The starting design is a 125-residue nanobody (VHH) with no reliably predicted placement on its target, an N-acetyltransferase from Phenylobacterium sp. All structures and binding effects described here are computed, and none has been measured.

Target sequence: MVAPEPAAGQTVNAARVISANFTLTPLCLPDRQDLFDHLSDPETVAFMDIEPMADLAAADAMIGWANKLLASGGGLWWAIRDQDAAFVGTAGFAGLVRERGSRGEVSYNVVRSRWRRGVMAEVLPALLDYGFGMLGLRRIEATVTPGNLASAALLERFGFQREATLRDHAFWKGRYWDQWLYARLAP

Starting nanobody: QVQLQESGGGLVQAGGSLRLSCAASGHTLSKYIMGWFRQAPGKEREFVGAIGRKGSVTSYADSVKDRFTISRDNAKNTVYLEMNNLKPEDTAVYYCAARGRRRGPVYNPESMEYWGQGTQVTVSS

Predicted complex (target, then binder):
Amino acid sequence: MVAPEPAAGQTVNAARVISANFTLTPLCLPDRQDLFDHLSDPETVAFMDIEPMADLAAADAMIGWANKLLASGGGLWWAIRDQDAAFVGTAGFAGLVRERGSRGEVSYNVVRSRWRRGVMAEVLPALLDYGFGMLGLRRIEATVTPGNLASAALLERFGFQREATLRDHAFWKGRYWDQWLYARLAP
Amino acid sequence: QVQLQESGGGLVQAGGSLRLSCAASGHTLSKYIMGWFRQAPGKEREFVGAIGRKGSVTSYADSVKDRFTISRDNAKNTVYLEMNNLKPEDTAVYYCAARGRRRGPVYNPESMEYWGQGTQVTVSS
């Protein structure tokens, strides 16, 4: 027998995350053009579980998904902007578990023009501070498609450990993909 | 033991601004995630916002985002709540709180170990 479902009303609140050079604000409709420009680039999505966006309707669908994620308490998804309000990517938590566990999965992506510029080296610690501190998570996970060595190195730099290779874990772009499972426990 | 004291409350007209302060005397706030909550008469205490130990991470309730800003000055052992564009529905007693050991999300009052006495904010129309 499973425990009774918790009472509604303890949703994850919308949150702003601020680091020295970046502000993370919940993904919203005004982000649609920047989101499309970002995720329509095949190089940008090469290791992601999506096809390049074909049109603005795909960006609207992702924003709708982010709104539902927030409303359900299952996670939060942010647009990342620099000090000049220029769009630099997205990041978020999904798959939040609060019953019989305390964990979530972090994901992020950066516009190609900003790769290797230290964006995630600054943003990831702030996300971890949010997840462990504000959300009270015990465990944060990340999945990395093998071959995405930059993401693997970043996660390892910030204290994640590779716990497994999940064989044929996901299907996209016409084939099954292994996933490296990384996790970090709360300090 | 941390003892928290809010100040800066008062009467303000709708559209106006107030800045609340939360000072500690039991000791170092830099060790704590700090939150602001509020309670209107006859209602449950509700989350307003929170700020991480270093001040780099903040979280706000939807009802106050873009109008309220939390900041901290760890050298002065003080946390602030800047409230702009105030509305009558912002009328409440405002409490600062320090999060204790990790016991769930910061917006849950039960995750807070130390509470201030509160300061009244009244927004007239």
């Amino acid at each position: 027998m499973v425990a009774p479902e918790p009472a509604a009303g303890q949703t994850v609140n919308a949150a702003r995350v601020i680091s020295a050079n970046f502000t993370l604000t919940p993904l919203c409709l005004p982000d649609r053009q920047d989101l499309f420009d970002h995720l329509s680039d095949p190089e940008t999505v090469a290791f992601m579980d999506i096809e390049p966006m074909a049109d603005l309707a795909a960006a609207d669908a992702m924003i709708g998904w982010a709104n539902k994620l927030l409303a359900s308490g299952g996670g939060l998804w942010w647009a990342i902007r620099d000090q000049d309000a220029a769009f630099v990517g997205t990041a978020g938590f999904a798959g939040l578990v609060r019953e019989r566990g305390s964990r979530g999965e972090v994901s992020y992506n950066v516009v190609r023009s900003r790769w290797r510029r230290g964006v995630m080296a600054e943003v990831l610690p702030a996300l971890l501070d949010y997840g462990f501190g504000m959300l009270g998570l015990r465990r944060i996970e990340a999945t990395v498609t093998p071959g995405n060595l930059a993401s693997a190195a970043l996660l390892e730099r910030f204290g994640f450990q590779r716990e497994a290779t999940l064989r044929d874990h996901a299907f996209w772009k016409g084939r099954y993909w292994d996933q490296w499972l990384y996790a970090r426990l709360a300090p | 033991q941390v003892q928290l004291q809010e100040s800066g409350g008062g009467l303000v007209q709708a559209g106006g601004s107030l800045r609340l302060s939360c000072a500690a005397s039991g000791h170092t706030l830099s060790k704590y995630i700090m939150g602001w909550f509020r309670q209107a008469p006859g209602k449950e205490r509700e989350f307003v916002g929170a700020i991480g130990r270093k001040g780099s991470v903040t979280s706000y309730a939807d009802s106050v985002k873009d109008r309220f800003t939390i900041s901290r000055d760890n050298a002065k052992n003080t946390v602030y709540l800047e409230m702009n564009n105030l509305k009558p529905e912002d009328t409440a007693v405002y409490y600062c709180a320090a999060r204790g050991r990790r016991r769930g999300p910061v917006y849950n009052p039960e995750s807070m170990e130390y509470w201030g006495q509160g300061t009244q904010v009244t927004v007239s129309s």

Residues are numbered sequentially along each chain, not by an antibody scheme. Each mutant is made from, and compared with, the current lead, the best nanobody so far.

## Ser56Arg

Ser56, in CDR2, has no assignable contacts in the starting design. The mutant is predicted to bind better and becomes the current lead. Arg56 makes a backbone-to-backbone hydrogen bond with target Ile18 and a salt bridge with target Asp129. The charge pair, unavailable to serine, probably helps settle the nanobody.

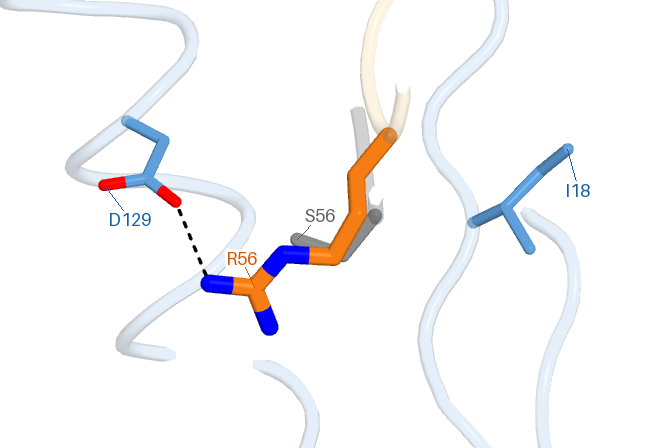
Ser56Arg, with the old side chain gray, the new one orange, and target Ile18 and Asp129 blue. These views use one predicted model apiece and draw its polar contacts as dashes; only those that persist from model to model count as bonds in the text.

## Gly52Trp

Gly52, in CDR2, only grazes target Met134. Predicted affinity decreases sharply, and the mutation is dropped. The nanobody loses its defined placement, suggesting there is no room for an indole ring here.

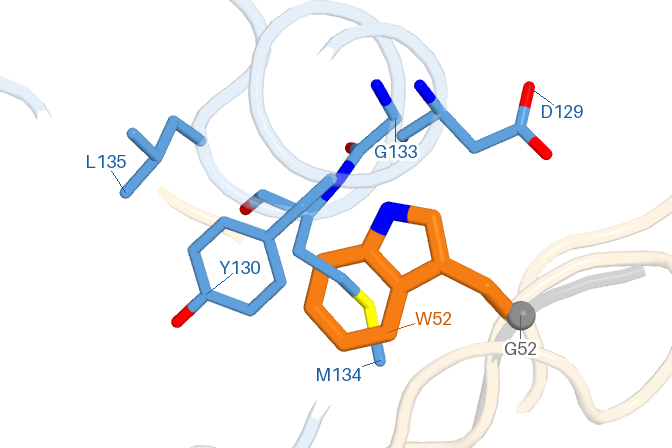
Gly52Trp laid onto the earlier pose, with target Asp129, Tyr130 and Met134.

## Pro105Asn + Met112Leu

In CDR3, Pro105 lightly touches target Arg98, Met134 and Leu135, while Met112 has no lasting contact. The pair gives a predicted gain and is kept. Asn105 hydrogen-bonds to the backbone of target Thr11 and rests against Leu135, and nanobody Ser59 gains a bond to the backbone of target Ala14. Leu112 remains uninvolved, making position 105 the likelier contributor, though neither mutation is tested alone.

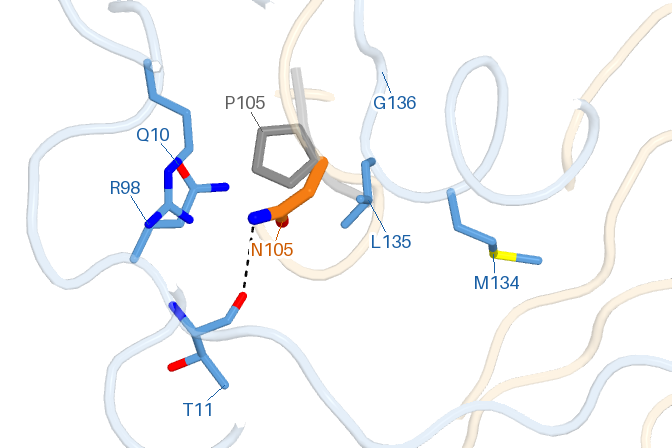
Pro105Asn with target Thr11, Arg98, Met134 and Leu135.

## Ile33Tyr + Arg103Lys + Tyr107Arg

Ile33, in CDR1, lies against target Gly133. In CDR3, Arg103 brushes target Arg138 and Ala186, and Tyr107 covers target Val12 and Asn13, hydrogen-bonding to the latter's backbone. The mutant is predicted to bind far worse and is discarded. No dependable pose remains to show which mutation is responsible.

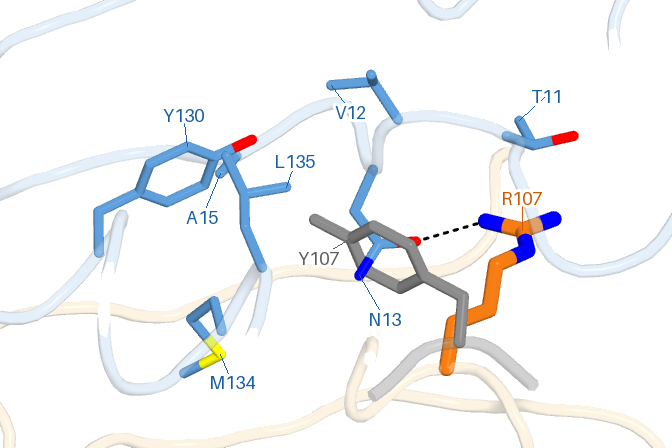
Tyr107Arg with target Thr11, Val12 and Asn13.

## Val57Ile

Val57, in CDR2, sits among target Val17, Asp129, Tyr130 and Met134, where a strand meets a helix. Predicted affinity increases, so Ile57 is carried forward. It has the same neighbors, and its extra carbon probably fills this largely hydrophobic groove better. Nanobody Ile33 now reaches target Met134, and nanobody Arg56 shifts its packing from target Ala126 to Ile18.

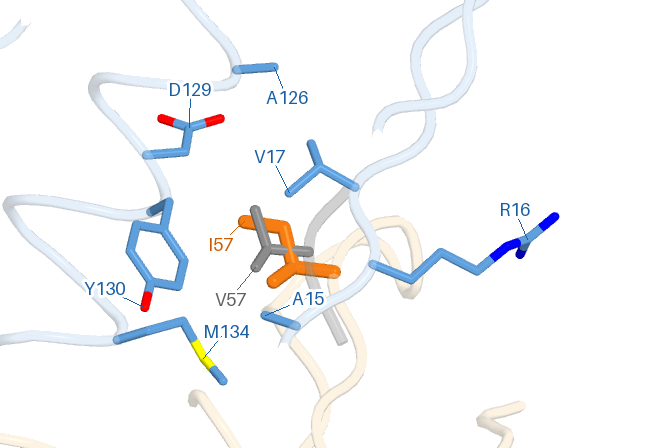
Val57Ile with target Val17, Asp129, Tyr130 and Met134.

## Ile33Tyr

Ile33 now contacts target Gly133 and Met134. On its own, the mutation brings a predicted gain and joins the lead. Tyr33 preserves that packing and hydrogen-bonds to target Asp129, which also gains a salt bridge from nanobody Arg53. The ring seems to cover the helix while delivering a hydroxyl to the acid. The earlier triple's loss therefore probably arises from its other mutations or their combination.

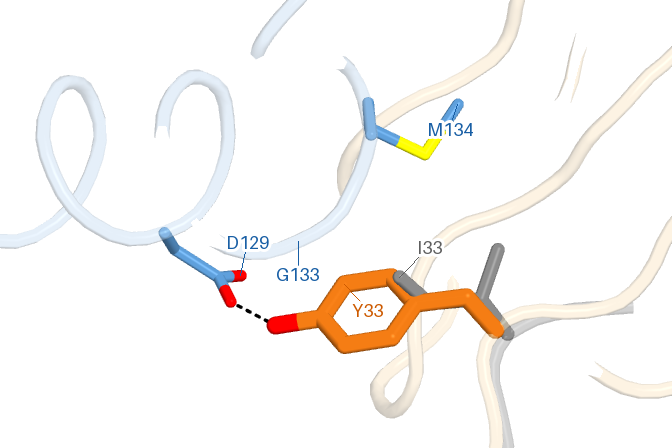
Ile33Tyr with target Asp129, Gly133 and Met134.

## Val106Ile

Val106, in CDR3, leans on target Met134, and their backbones share a hydrogen bond. Predicted affinity is essentially unchanged, so the lead keeps valine. Ile106 makes the same contacts, as might be expected of a similar side chain held through its backbone.

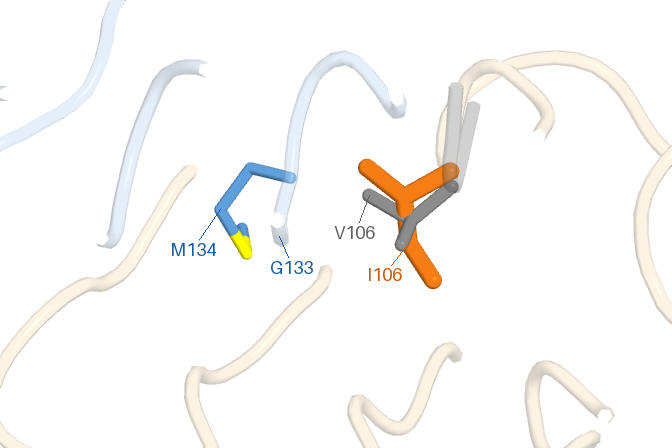
Val106Ile with target Gly133 and Met134.

## Asn105Tyr + Val106Ile + Tyr107Gly

Asn105 touches target Thr11 and Leu135, Val106 holds target Met134, and Tyr107 covers target Val12 and Asn13. This mutant is predicted to bind better, and all three mutations are kept.

Gly107 makes no persistent contact, but Tyr105 spreads over target Thr11, Val12 and Leu135. It hydrogen-bonds to the side chain and backbone of target Asn13, and pairs its backbone with that of target Leu135. Ile106 retains valine's contacts. Nanobody Tyr33 adds a bond to the backbone of target Asp129, and nanobody Ala50 meets target Met134. Tyr105 appears to take over the surface vacated by Tyr107, although these mutations are not separated.

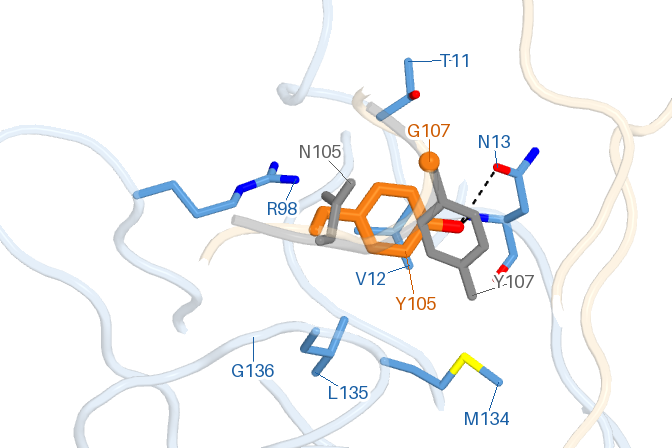
Asn105Tyr and Tyr107Gly with target Thr11, Val12, Asn13 and Leu135.

## Thr58Ile

Thr58, in CDR2, pairs its backbone with that of target Arg16. The prediction hardly moves, and Thr58 stays. Isoleucine preserves the bond, which needs no particular side chain. Elsewhere, nanobody Arg103 approaches the like-charged target Arg138 and nanobody Asn108 leaves target Gly9, at no evident net cost.

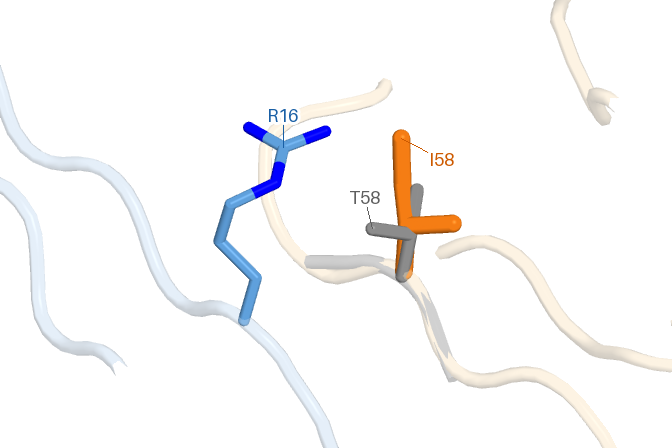
Thr58Ile with target Arg16.

## Tyr33Phe + Arg99Tyr + Ile106Thr

Tyr33 hydrogen-bonds to target Asp129, Arg99 in CDR3 bonds to the backbone of target Gly133, and Ile106 rests on target Met134. The result is a large predicted loss, and the lead stands. The mutant cannot be placed reliably. Losing the hydroxyl, the arginine or the hydrophobic packing could each contribute.

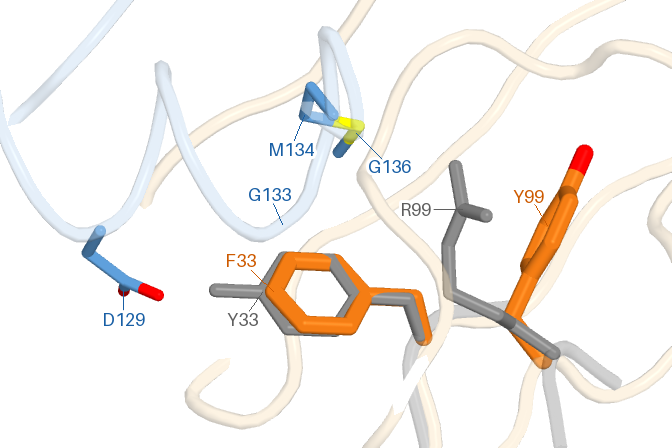
Tyr33Phe and Arg99Tyr laid onto the earlier pose, with target Asp129, Gly133 and Met134.

## Tyr33Leu

Besides bonding to target Asp129, Tyr33 covers target Gly133 and Met134. With leucine, predicted affinity decreases, so tyrosine stays. Leu33 keeps the packing but loses the hydrogen bonds. The pose shifts, and nanobody Arg56 trades its hold on target Ile18 for a salt bridge with target Asp129. Hydrophobic contact alone seems a poor substitute here.

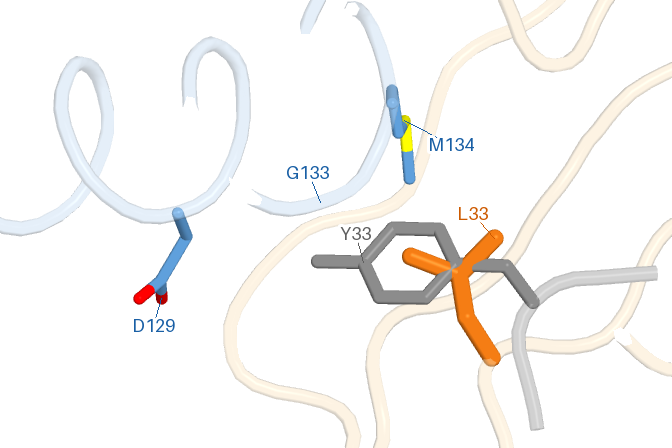
Tyr33Leu with target Asp129, Gly133 and Met134.

## Tyr33Asp

The same tyrosine, spanning target Asp129, Gly133 and Met134, becomes aspartate. The mutant is predicted to bind far worse and is set aside. Asp33 scarcely reaches target Gly133, and the shifted nanobody loses its backbone bonds to target Arg16 and Ile18. A short, negative side chain probably both sacrifices packing and repels target Asp129.

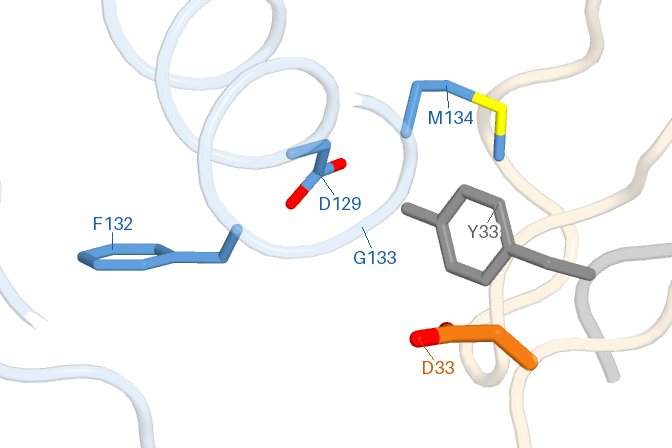
Tyr33Asp with target Asp129, Phe132, Gly133 and Met134.

## Gly107Thr

Gly107 has no stable contact with the target. Threonine gives a predicted loss and is not adopted. It skims target Thr11 and Asn13, while nanobody Tyr105 loses its hydrogen bonds to target Asn13 and picks up packing with target Gln10, Leu96 and Arg98. Glycine likely supplies the room or flexibility that Tyr105 needs.

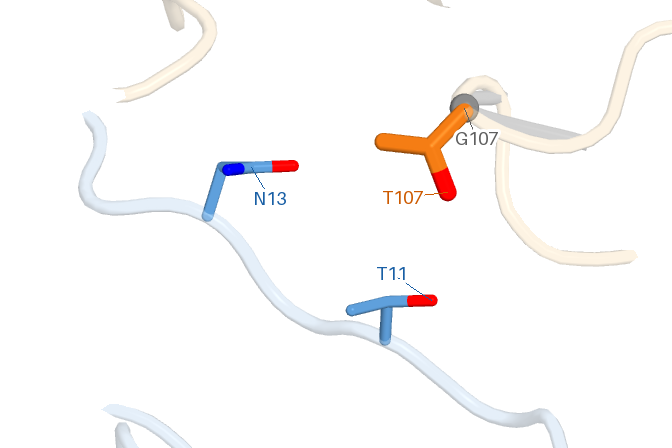
Gly107Thr with target Thr11 and Asn13.

## Arg103Lys

In the current lead, Arg103 hydrogen-bonds to the backbone of target Phe132. The mutant is predicted to bind about as well, and arginine is retained. Lys103 only brushes target Gly136, and nanobody Asn108 leaves target Gly9, so the lost contacts appear dispensable. This points toward Tyr107Arg in the first triple mutant's loss, though the background differs.

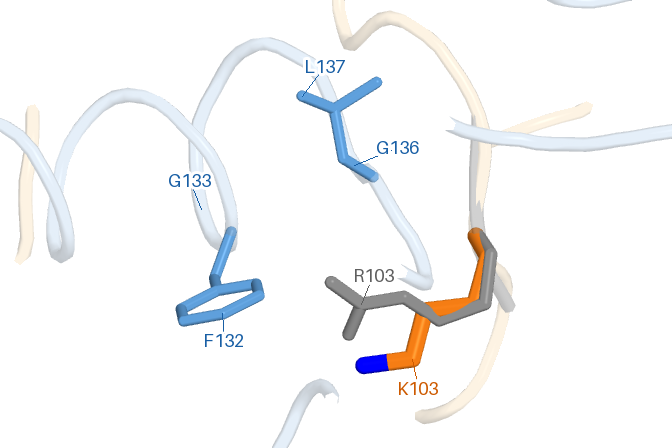
Arg103Lys with target Phe132 and Gly136.

## Arg99Asp

Arg99 hydrogen-bonds to the backbone of target Gly133, near the helix's C-terminal end. Predicted affinity decreases greatly, and the mutation is rejected. No trustworthy pose remains. Exposed carbonyls at such helix ends favor positive hydrogen-bond donors, which may explain why aspartate cannot stand in.

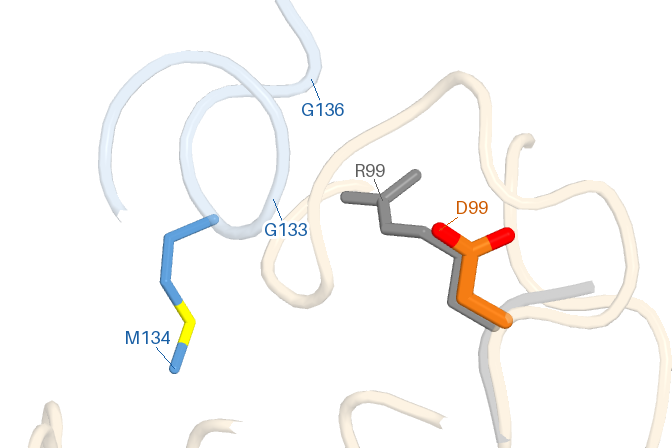
Arg99Asp laid onto the earlier pose, with target Gly133, Met134 and Gly136.

## Asn108Asp

Asn108, in CDR3, lies against target Gly9 in a loop. There is no clear predicted gain or loss, and the lead is unchanged. Asp108 gives up that contact, which apparently contributes little.

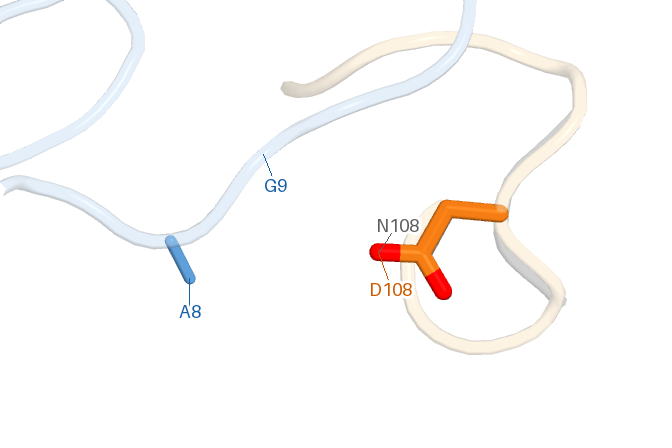
Asn108Asp with target Ala8 and Gly9.

## The final design

The best design carries Ile33Tyr + Ser56Arg + Val57Ile + Pro105Tyr + Val106Ile + Tyr107Gly + Met112Leu. It is predicted to bind far better than the start, with a confidently modelled interface.

Final nanobody: QVQLQESGGGLVQAGGSLRLSCAASGHTLSKYYMGWFRQAPGKEREFVGAIGRKGRITSYADSVKDRFTISRDNAKNTVYLEMNNLKPEDTAVYYCAARGRRRGYIGNPESLEYWGQGTQVTVSS

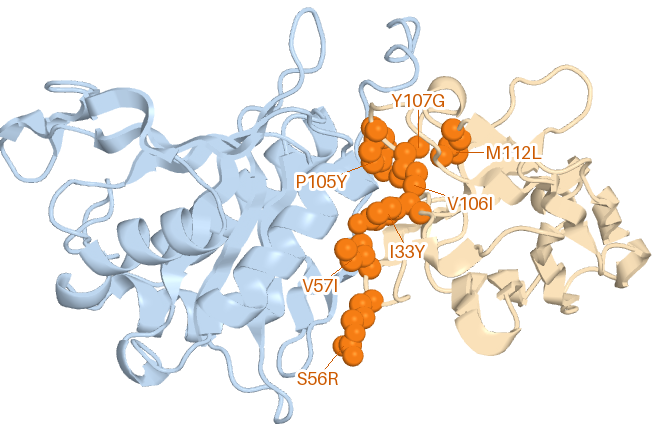
The final complex, with the target pale blue, the nanobody pale orange, and side chains that differ from the start as orange spheres.

## What this target wants

The predictions favor a binder that grips both the target's Ala15 to Ile18 strand and its helix around Asp129 to Leu135. Backbone hydrogen bonds tie nanobody positions 56 and 58 to the strand, and 104 to 106 to the helix end.

Among nanobody side chains, they favor isoleucine at 57 to fill the groove, tyrosine at 33 to combine packing with bonds to target Asp129, and arginine at 99 to meet the helix backbone. Arginine is preferred to serine at 56, although nanobody Arg53 supplies the final salt bridge to target Asp129. Tyrosine at 105, accompanied by glycine at 107, engages target Thr11 to Asn13, while either valine or isoleucine at 106 covers target Met134.

Thr58Ile, Arg103Lys and Asn108Asp are tolerated without predicted benefit. The changes to avoid in the nanobody are great bulk at 52, aspartate at 33 or 99, leucine in place of Tyr33, and threonine at 107 once Tyr105 is present.